Side-chain swaps in an antibody Fv against a Roizmanbacteria endonuclease

Target, an endonuclease from Candidatus Roizmanbacteria (possibly a single domain): MQYFFYILRCADNSLYSGVTTDLNRRLSEHNGDGNKGAKYTRSHRPVQLVHTEQYEGRSAALRRESEVKNMTKEEKEKLLK

Starting Fv: VH: EVQLVESGGGLVQPGKSLKLSCEASGFTFSSYPMHWVRQAPGRGLESVAYISHDGSEKKYADAVKGRFTVSRDNAKNLLFLQMNILKSEDTAMYYCARNLNLGLYWGQGTMVTVSS VL: DIQMTQSPSSLPASLGDRVTINCQASQDTFGLLNWYQQKPGKAPKLLIYYTNRLDDGVPSRFSGSGSGRDSSFTISSLESEDIGSYYCQQTFSIKTTFGPGTKLEIK

Co-folded model of the target and the binder:
């Protein structure tokens, strides 16, 4: 099963990260009118995918998500460039 | 300016080894997975190797497993492809490619010719 | 591995034509399908990612569509600079694979 770690740029220029098995579905959920996205992204729409990484295992993707969530915004911005 | 510059190609005899390098600049190299993709003369594109941003995951095409090794030096912004036991079928232009949002952004390539 | 096919393998066309190239994967790619243009003597260039999203700087005459295993790439009005080979790529698997290519030529 392929897992995707991703980073979104939100409307207020903040960054949000997550893990999914379906990038296109998840991006639509984050930008959609309903409540299928994350609480944070619902109040900061629209969001744009700015980084993604691919892993064969869920554990590897979740480790990367945890690592990036512990970064400062400055550190996260360096990943995108 | 984002740049990927491959080097190390050349003419080599079957059974011999060659090491390709790719120097990256203009972006945070350690943030991105990288690929080696090859193209035999007059032929299509074939992915050869993948390496994750930190080198913890590596994948290879079946045709090169056991013979080729991908590696990276994130401190020096270098990607490598060690090619052992070269065969005439390995003759191709070899491209270094940056994986950004699952799209590939390519260098100019380095030519490897395996011939006796 | 995910096998990719493309049709046609060679596509002669006239300036101004609408051209379409088809791509089929051996399994569902969940929209993770890209298109590349390779001009003679040059490295490939990404045109379209995620089935239908244009990369930065790509002219709007290029478009993509698809679902499941089937995708297509369209040039709405062929220009002389569009000559070259076109490749689809599935990126659902880390072991990414390319279609065999379509050579686009001016009649």
């Amino acid at each position: 099963m392929q897992y995707f770690f991703y980073i979104l740029r939100c409307a207020d220029n903040s960054l949000y990260s997550g893990v999914t098995t379906d990038l296109n579905r998840r991006l639509s959920e984050h930008n959609g009118d309903g409540n299928k996205g994350a609480k944070y992204t619902r109040s900061h729409r629209p969001v744009q995918l700015v980084h993604t990484e691919q892993y064969e295992g869920r554990s590897a993707a979740l480790r990367r998500e945890s690592e990036v969530k512990n970064m400062t915004k400055e550190e996260k911005e360096k990943l995108l460039k | 300016e984002v740049q990927l510059v491959e080097s190390g190609g050349g003419l080599v005899q079957p059974g011999k080894s060659l090491k390709l390098s790719c120097e990256a600049s203009g972006f945070t190299f350690s943030s991105y997975p990288m690929h080696w993709v090859r193209q035999a003369p007059g032929r299509g594109l074939e992915s050869v190797a993948y390496i994750s941003h930190d080198g913890s995951e590596k994948k290879y095409a079946d045709a090169v497993k056991g013979r080729f090794t991908v590696s990276r030096d994130n401190a020096k912004n270098l990607l490598f492809l060690q090619m052992n036991i070269l065969k005439s079928e390995d003759t191709a232009m070899y491209y270094c490619a940056r994986n950004l949002n699952l799209g590939l952004y390519w260098g100019q390539g380095t030519m490897v010719t395996v011939s006796s | 591995d995910i096998q990719m096919t493309q049709s046609p393998s060679s596509l002669p066309a006239s300036l101004g034509d609408r051209v379409t190239i088809n791509c089929q994967a051996s399994q569902d790619t969940f929209g993770l399908l890209n298109w590349y243009q390779q001009k003679p003597g040059k490295a490939p260039k990404l045109l379209i990612y995620y089935t239908n999203r244009l990369d930065d700087g790509v002219p709007s005459r290029f478009s993509g569509s698809g679902s499941g295993r089937d995708s297509s790439f369209t040039i709405s009005s062929l220009e002389s600079e569009d000559i070259g080979s076109y490749y689809c790529q599935q990126t659902f698997s880390i072991k990414t694979t390319f279609g065999p290519g379509t050579k686009l030529e001016i009649k």

The site centred on the target's Gln48–Glu56 strand, with Gln2, Phe4 and Leu23 facing VL, and the helical residues Arg64 and Leu79 facing VH. Below, binder residues carry a VH or VL prefix and unprefixed residues are the target's; numbering is sequential along each chain. All structures and binding effects were computed, not measured. Each trial applied script-chosen swaps to the best design so far, the parent sequence.

Trial 1 made VH p.Ser31Gln + VL p.Phe30Gln + VL p.Ile94Met. The serine had grazed Glu53 and Leu79, the phenylalanine had grazed Asp22 and Asn24, and the isoleucine had bonded to Gln2 and lain along Gln54–Glu56. The variant ranked far better and became the parent sequence. VH Gln31 hydrogen-bonded to Arg64, VL Gln30 bonded to Asp22 and the Leu23 and Asn24 backbone, and VL Met94 kept the strand packing. Both glutamines probably helped by reaching unused polar partners.

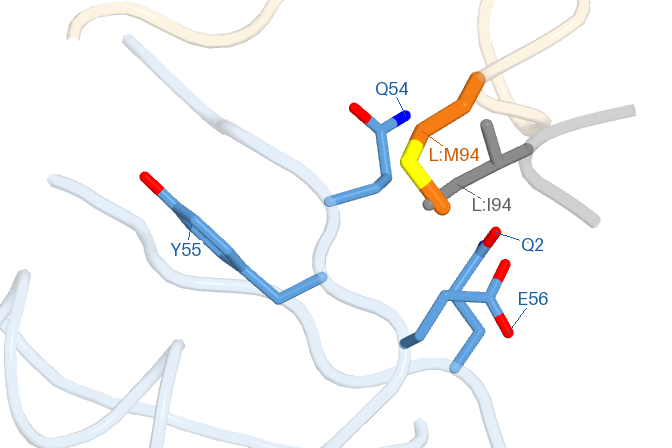
VL p.Ile94Met beside Gln2 and Gln54–Glu56, with the old side chain gray, the new one orange and target residues blue. Dashes in these pictures mark polar contacts in a single prediction; the discussion ignores those that don't recur across predictions.

Trial 2 combined VH p.Pro33Leu + VH p.Arg98Ile + VL p.Arg53Leu + VL p.Phe92Leu. The proline had rested on Glu53, VH Arg98 had no stable partner, VL Arg53 had bonded to the Leu49 backbone, and the phenylalanine had covered Phe4 while its backbone held Gln2 and Gln54. This ranked far worse. No reliable pose emerged, leaving the cause open.

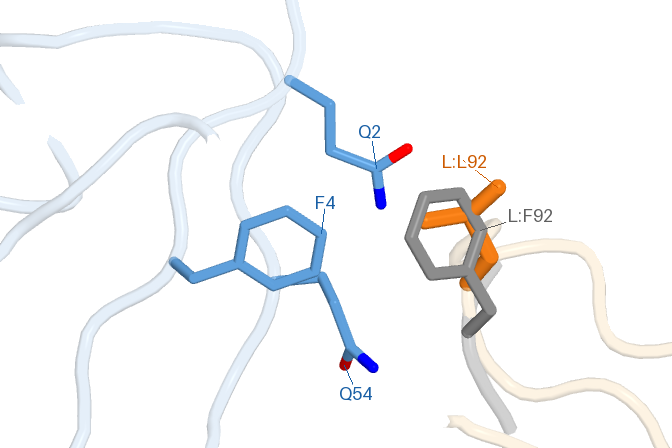
VL p.Phe92Leu with Gln2, Phe4 and Gln54.

Trial 3 tried VH p.His53Val + VH p.Leu102Phe + VL p.Tyr50Asp. The histidine had bonded to Tyr55 and Glu67 and leaned on Arg64, the leucine had covered Leu49, His51 and Thr52, and the tyrosine had met Leu49. The set was predicted to be severely damaging. The complex could not be placed confidently; lost hydrogen bonds or a charge beside Leu49 may have contributed.

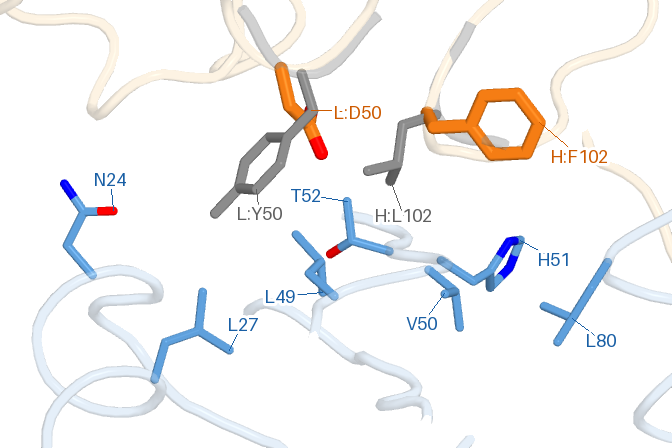
VH p.Leu102Phe + VL p.Tyr50Asp overlaid on the parent pose, near Leu27 and Leu49–Thr52.

Trial 4 introduced VH p.Gln31Tyr + VH p.Asn101Ile + VL p.Thr91His. The glutamine had held Arg64 and Leu79, the asparagine had brushed Val50 and Leu80, and the threonine's backbone had bonded to Gln54. The variant underperformed in silico. Packing appeared on Met71 and Leu80 and the Gln54 bond survived, but the side-chain bond to Arg64 vanished, perhaps outweighing those gains.

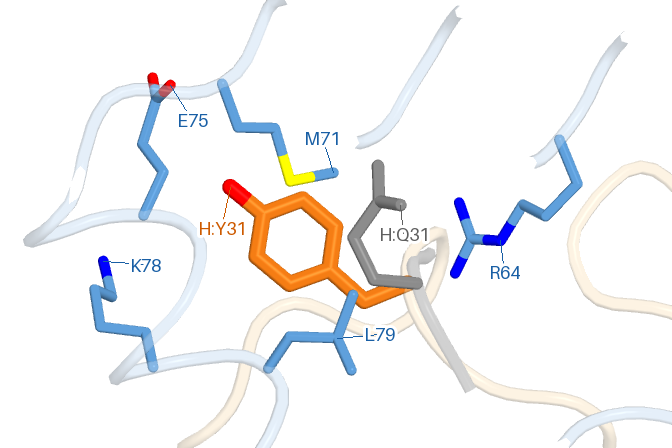
VH p.Gln31Tyr with Arg64, Met71 and Leu79.

Trial 5 made VH p.Leu100Ala + VL p.Arg53Leu + VL p.Ser93Ala. The leucine had lain against Leu80 and Lys81, the arginine had bonded to the Leu49 backbone, and the serine had skimmed Gln2 and Gln54. It was inferior by the score. VH Ala100 lost contact, while VL Ala93 changed little. VL Leu53 had no side-chain donor for Leu49, a plausible cost.

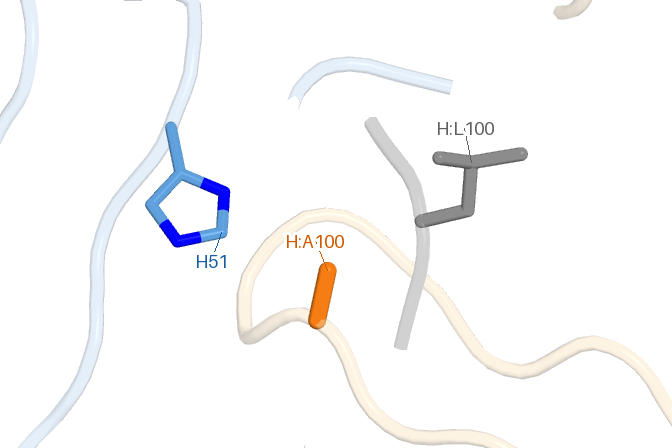
VH p.Leu100Ala near His51, with the old binder overlaid on the new pose.

Trial 6 brought VH p.Leu102Glu + VL p.Tyr50Asp + VL p.Phe92Ile. The leucine and tyrosine had shared Leu49, and the phenylalanine had covered Phe4. It was predicted to bind far worse. There was no trustworthy pose, though two carboxylates beside a hydrophobic patch would probably be costly to bury.

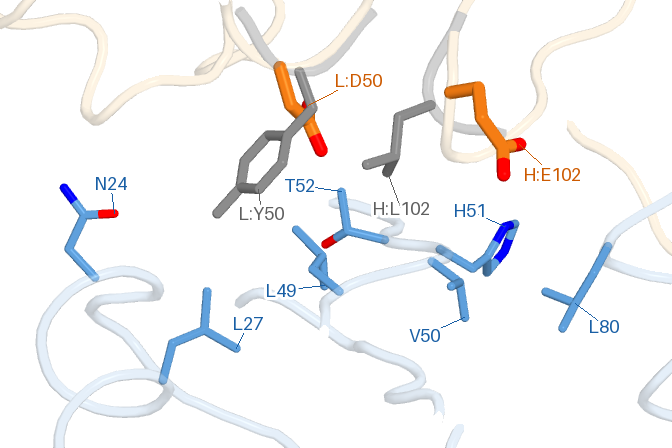
VH p.Leu102Glu + VL p.Tyr50Asp overlaid on the parent pose, near Leu49–Thr52 and Leu80.

Trial 7 tested VH p.Leu102Phe + VL p.Arg53Tyr + VL p.Met94His. All three old residues had engaged the central strand, the first two around Leu49 and the methionine along Gln54–Glu56. The variant ranked far worse. Its pose was uncertain, so crowding by the three rings remained a guess.

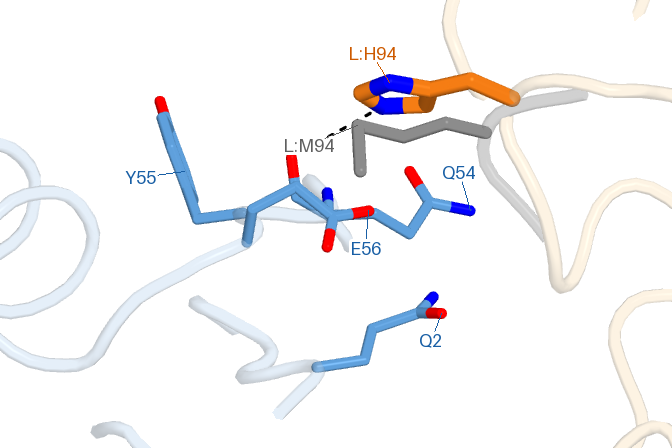
VL p.Met94His with Gln2 and Gln54–Glu56.

Trial 8 combined VH p.Glu57Gln + VH p.Asn101Ser + VL p.Thr91Gln. The glutamate had contacted Tyr55 and Glu56, the asparagine had brushed Val50 and Leu80, and the threonine's backbone had held Gln54. This outperformed the parent sequence in silico and replaced it. VH Ser101 bonded to His51 and the Val50 backbone and touched Lys81, while both glutamines preserved existing contacts, though VH Leu102 lost its packing. The serine's fit and one less negative charge beside Glu56 may both have helped.

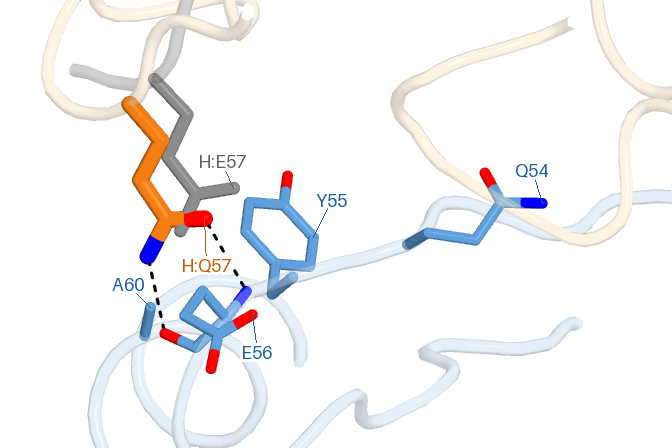
VH p.Glu57Gln with Tyr55, Glu56 and Ala60.

Trial 9 tried VH p.Gln57Glu + VH p.Ser101Pro + VL p.Tyr50Ser. The glutamine had lain on Tyr55 and Glu56, the serine had bonded to Val50 and His51, and the tyrosine had covered Leu49. The result was far inferior by the score. VH Glu57 added a bond to the Gly57 backbone, but VH Pro101 only packed, and VL Ser50 fell short of Leu49. Lost strand contacts were the likely cost.

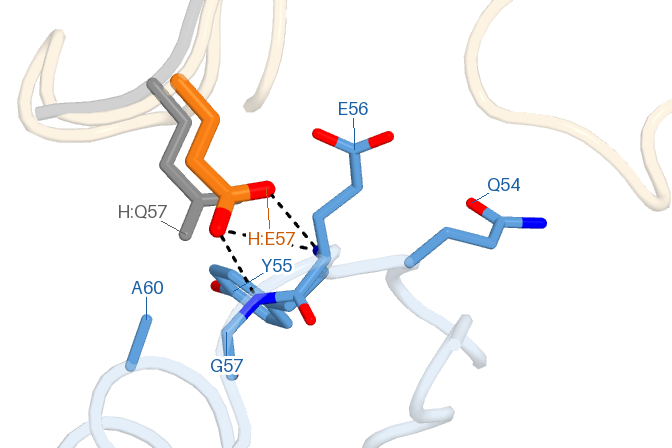
VH p.Gln57Glu with Gln54–Gly57 and Ala60.

Trial 10 introduced VL p.Leu32Phe + VL p.Tyr49His + VL p.Tyr50Gln + VL p.Ser93Pro. The leucine had touched Phe4, Leu23 and Thr52, the tyrosines Lys81 and Leu49 respectively, and the serine, faintly, Gln2 and Gln54. It underperformed heavily in silico. VL Phe32 met Leu23 and Leu49, both tyrosine contacts faded, and VL Gln30 lost its bonds to Asp22 and Leu23, suggesting a less well seated VL.

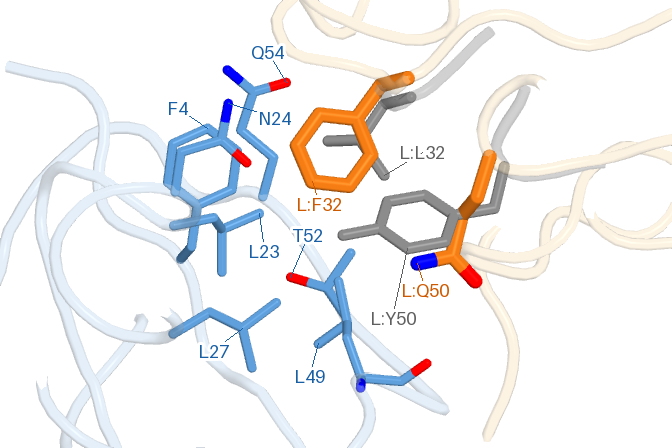
VL p.Leu32Phe + VL p.Tyr50Gln with Phe4, Leu23 and Leu49.

Trial 11 made VH p.Tyr32Arg + VH p.Leu100Phe + VL p.Asp55Thr. The tyrosine had bonded to the Lys78 backbone, while the leucine had packed against Lys81 and the aspartate had salt-bridged it. The swaps were predicted to be tolerated, ranking about level, and were not kept. VH Arg32 bonded to the backbone of Lys78, Leu79 and Lys81, and VH Phe100 stayed on Lys81, but the salt bridge went. Gains and losses may have cancelled.

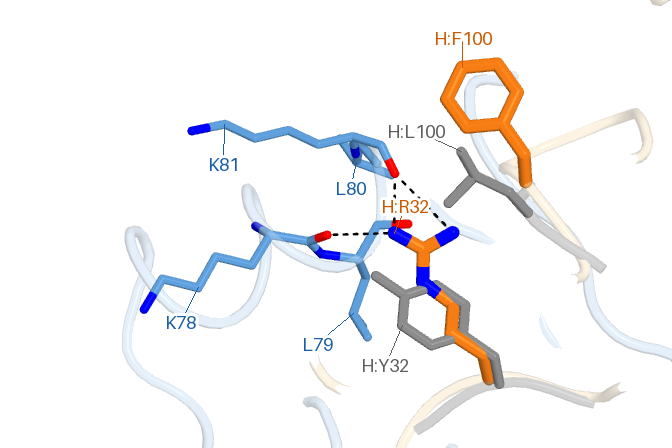
VH p.Tyr32Arg + VH p.Leu100Phe with Lys78–Lys81.

Trial 12 tested VH p.Ser101Leu + VH p.Tyr105Asn + VL p.Arg53Gln. The serine had bonded to Val50 and His51, the tyrosine to Lys81 and the arginine to Leu49. Predicted binding was far worse. VH Leu101 rested on Thr52, but all those hydrogen bonds disappeared, and packing apparently could not replace them.

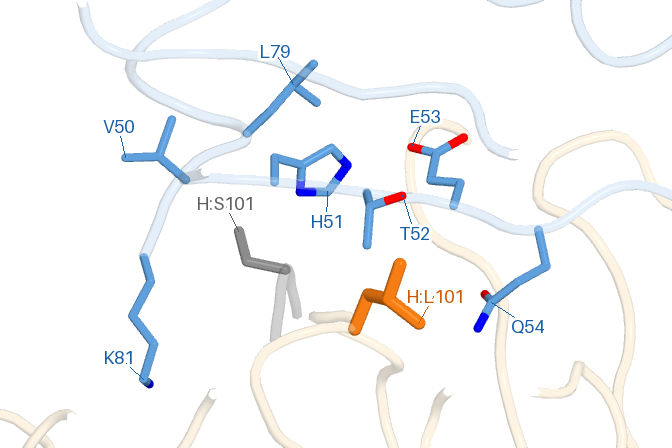
VH p.Ser101Leu with Val50–Gln54, Leu79 and Lys81.

Trial 13 brought VH p.Tyr32Ser + VH p.Pro33Val + VH p.Leu100Ala + VL p.Lys95Leu. The tyrosine had held the Lys78 backbone and the leucine had touched Lys81; the other two had no lasting contact. The variant was superior by the score and was carried forward. Of the four, only VH Val33 packed appreciably, on Glu53. However, VH Asn99 gained a bond to the Thr52 backbone, and the VH Ser101 backbone gained one to His51. Smaller neighbours may have let this loop settle against the strand.

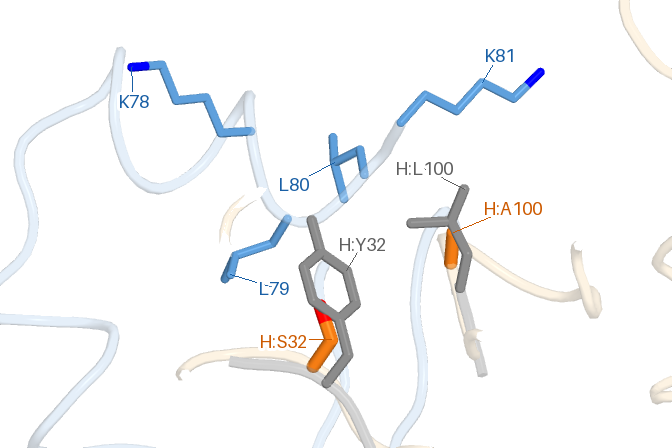
VH p.Leu100Ala + VH p.Tyr32Ser with Lys78–Lys81.

Trial 14 combined VH p.Gln57Ala + VH p.Ser101Asn + VL p.Tyr50Trp + VL p.Arg53Gly. The glutamine had engaged Tyr55 and Glu56, the serine His51, Thr52 and Leu80, and both VL residues Leu49. It ranked far worse. VL Trp50 additionally reached Leu27, but the other three positions gave up their hydrogen bonds, probably the larger effect.

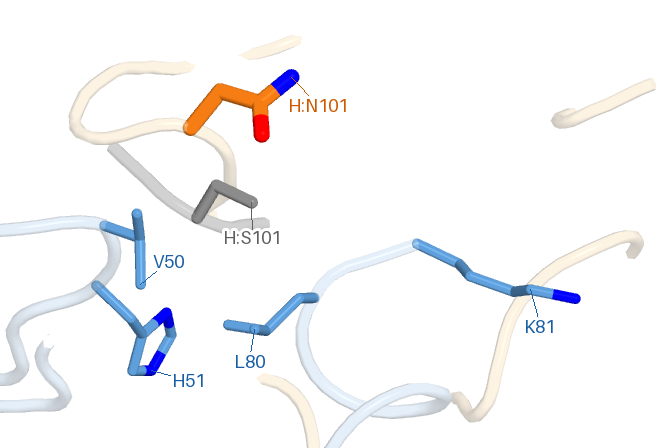
VH p.Ser101Asn with Val50, His51, Leu80 and Lys81.

Trial 15 tried VH p.Leu102Pro + VL p.Leu32Tyr + VL p.Asp56Asn + VL p.Ser93Thr. VH Leu102 had spanned Leu49–Thr52, VL Leu32 had covered Phe4 and Leu23, the aspartate had paired with Lys81, and the serine had skimmed Gln2 and Gln54. This was predicted to be very damaging. VL Tyr32 kept its packing, but VH Pro102 and VL Asn56 lost contact. The missing strand packing and salt bridge likely contributed.

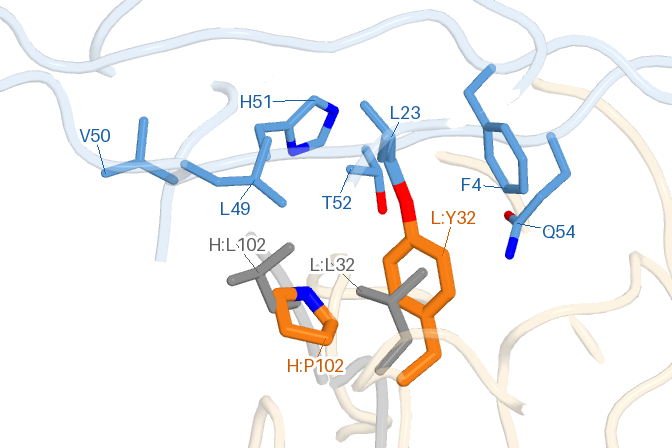
VL p.Leu32Tyr + VH p.Leu102Pro with Phe4, Leu23 and Leu49–Thr52.

Trial 16 made VH p.Gln31Lys + VH p.Val33Pro + VL p.Asp55Ala. The glutamine had engaged Arg64, Met71 and Leu79, the valine Glu53, and the aspartate Lys81. The variant underperformed in silico. Packing persisted, but the side-chain bond to Arg64, the salt bridge and two bonds to Thr52 were lost. Lysine presumably made a poor neighbour for the positive Arg64.

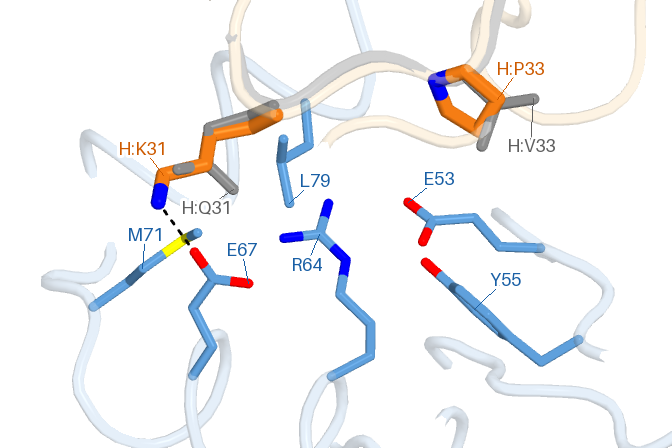
VH p.Gln31Lys + VH p.Val33Pro with Glu53, Arg64, Met71 and Leu79.

Trial 17 introduced VH p.Gln31Asn + VH p.Gln57Lys + VH p.Asn99His. VH Gln31 had contacted Arg64, Met71 and Leu79, VH Gln57 had lain on Tyr55 and Glu56, and the asparagine had bonded to Thr52. It ranked worse. VH Asn31 kept Arg64 but missed Met71, and VH His99 kept Thr52. VH Lys57 left the strand and sat near Arg63, where repulsion was a likely penalty.

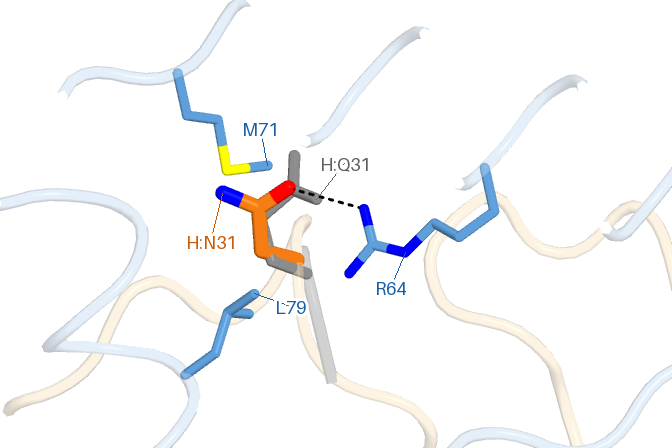
VH p.Gln31Asn with Arg64, Met71 and Leu79.

The best design came from trial 13 and carried the swaps of trials 1, 8 and 13. It ranked far better than the start, with a confidently predicted interface.

Final Fv: VH: EVQLVESGGGLVQPGKSLKLSCEASGFTFSQSVMHWVRQAPGRGLESVAYISHDGSQKKYADAVKGRFTVSRDNAKNLLFLQMNILKSEDTAMYYCARNASLGLYWGQGTMVTVSS VL: DIQMTQSPSSLPASLGDRVTINCQASQDTQGLLNWYQQKPGKAPKLLIYYTNRLDDGVPSRFSGSGSGRDSSFTISSLESEDIGSYYCQQQFSMLTTFGPGTKLEIK

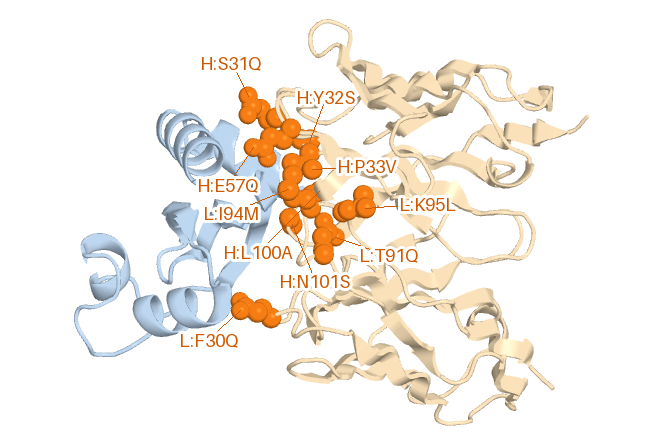
The final complex, with the target pale blue, the binder pale orange and side chains that differ from the start as orange spheres.

Because swaps always came in groups, preferences at single positions remained inferences. Above all, the predictions favored hydrogen bonds along the target's central strand: VL Arg53 to Leu49, a small polar VH Ser101 to His51 and Thr52, VH Asn99 to Thr52, the backbone of VL Gln91 and VL Phe92 to Gln54, and a neutral VH Gln57 to Glu56. On the flanks they favored long neutral amides, VH Gln31 at Arg64 and VL Gln30 at Asp22–Asn24, with VH His53 bridging Tyr55 and Glu67.

The favored packing was hydrophobic, with VH Leu102 and an aromatic VL Tyr50 on Leu49, VL Leu32 and VL Phe92 on Phe4, and VL Met94 along Gln54–Glu56. Contacts around Lys81 looked more negotiable, and small side chains sufficed at VH Ser32 and VH Ala100. The predictions disfavored designs with acids facing Leu49, lysines near Arg63 or Arg64, larger residues or proline in place of VH Ser101, or any tested replacement of VH Leu102, VL Tyr50 or VL Arg53.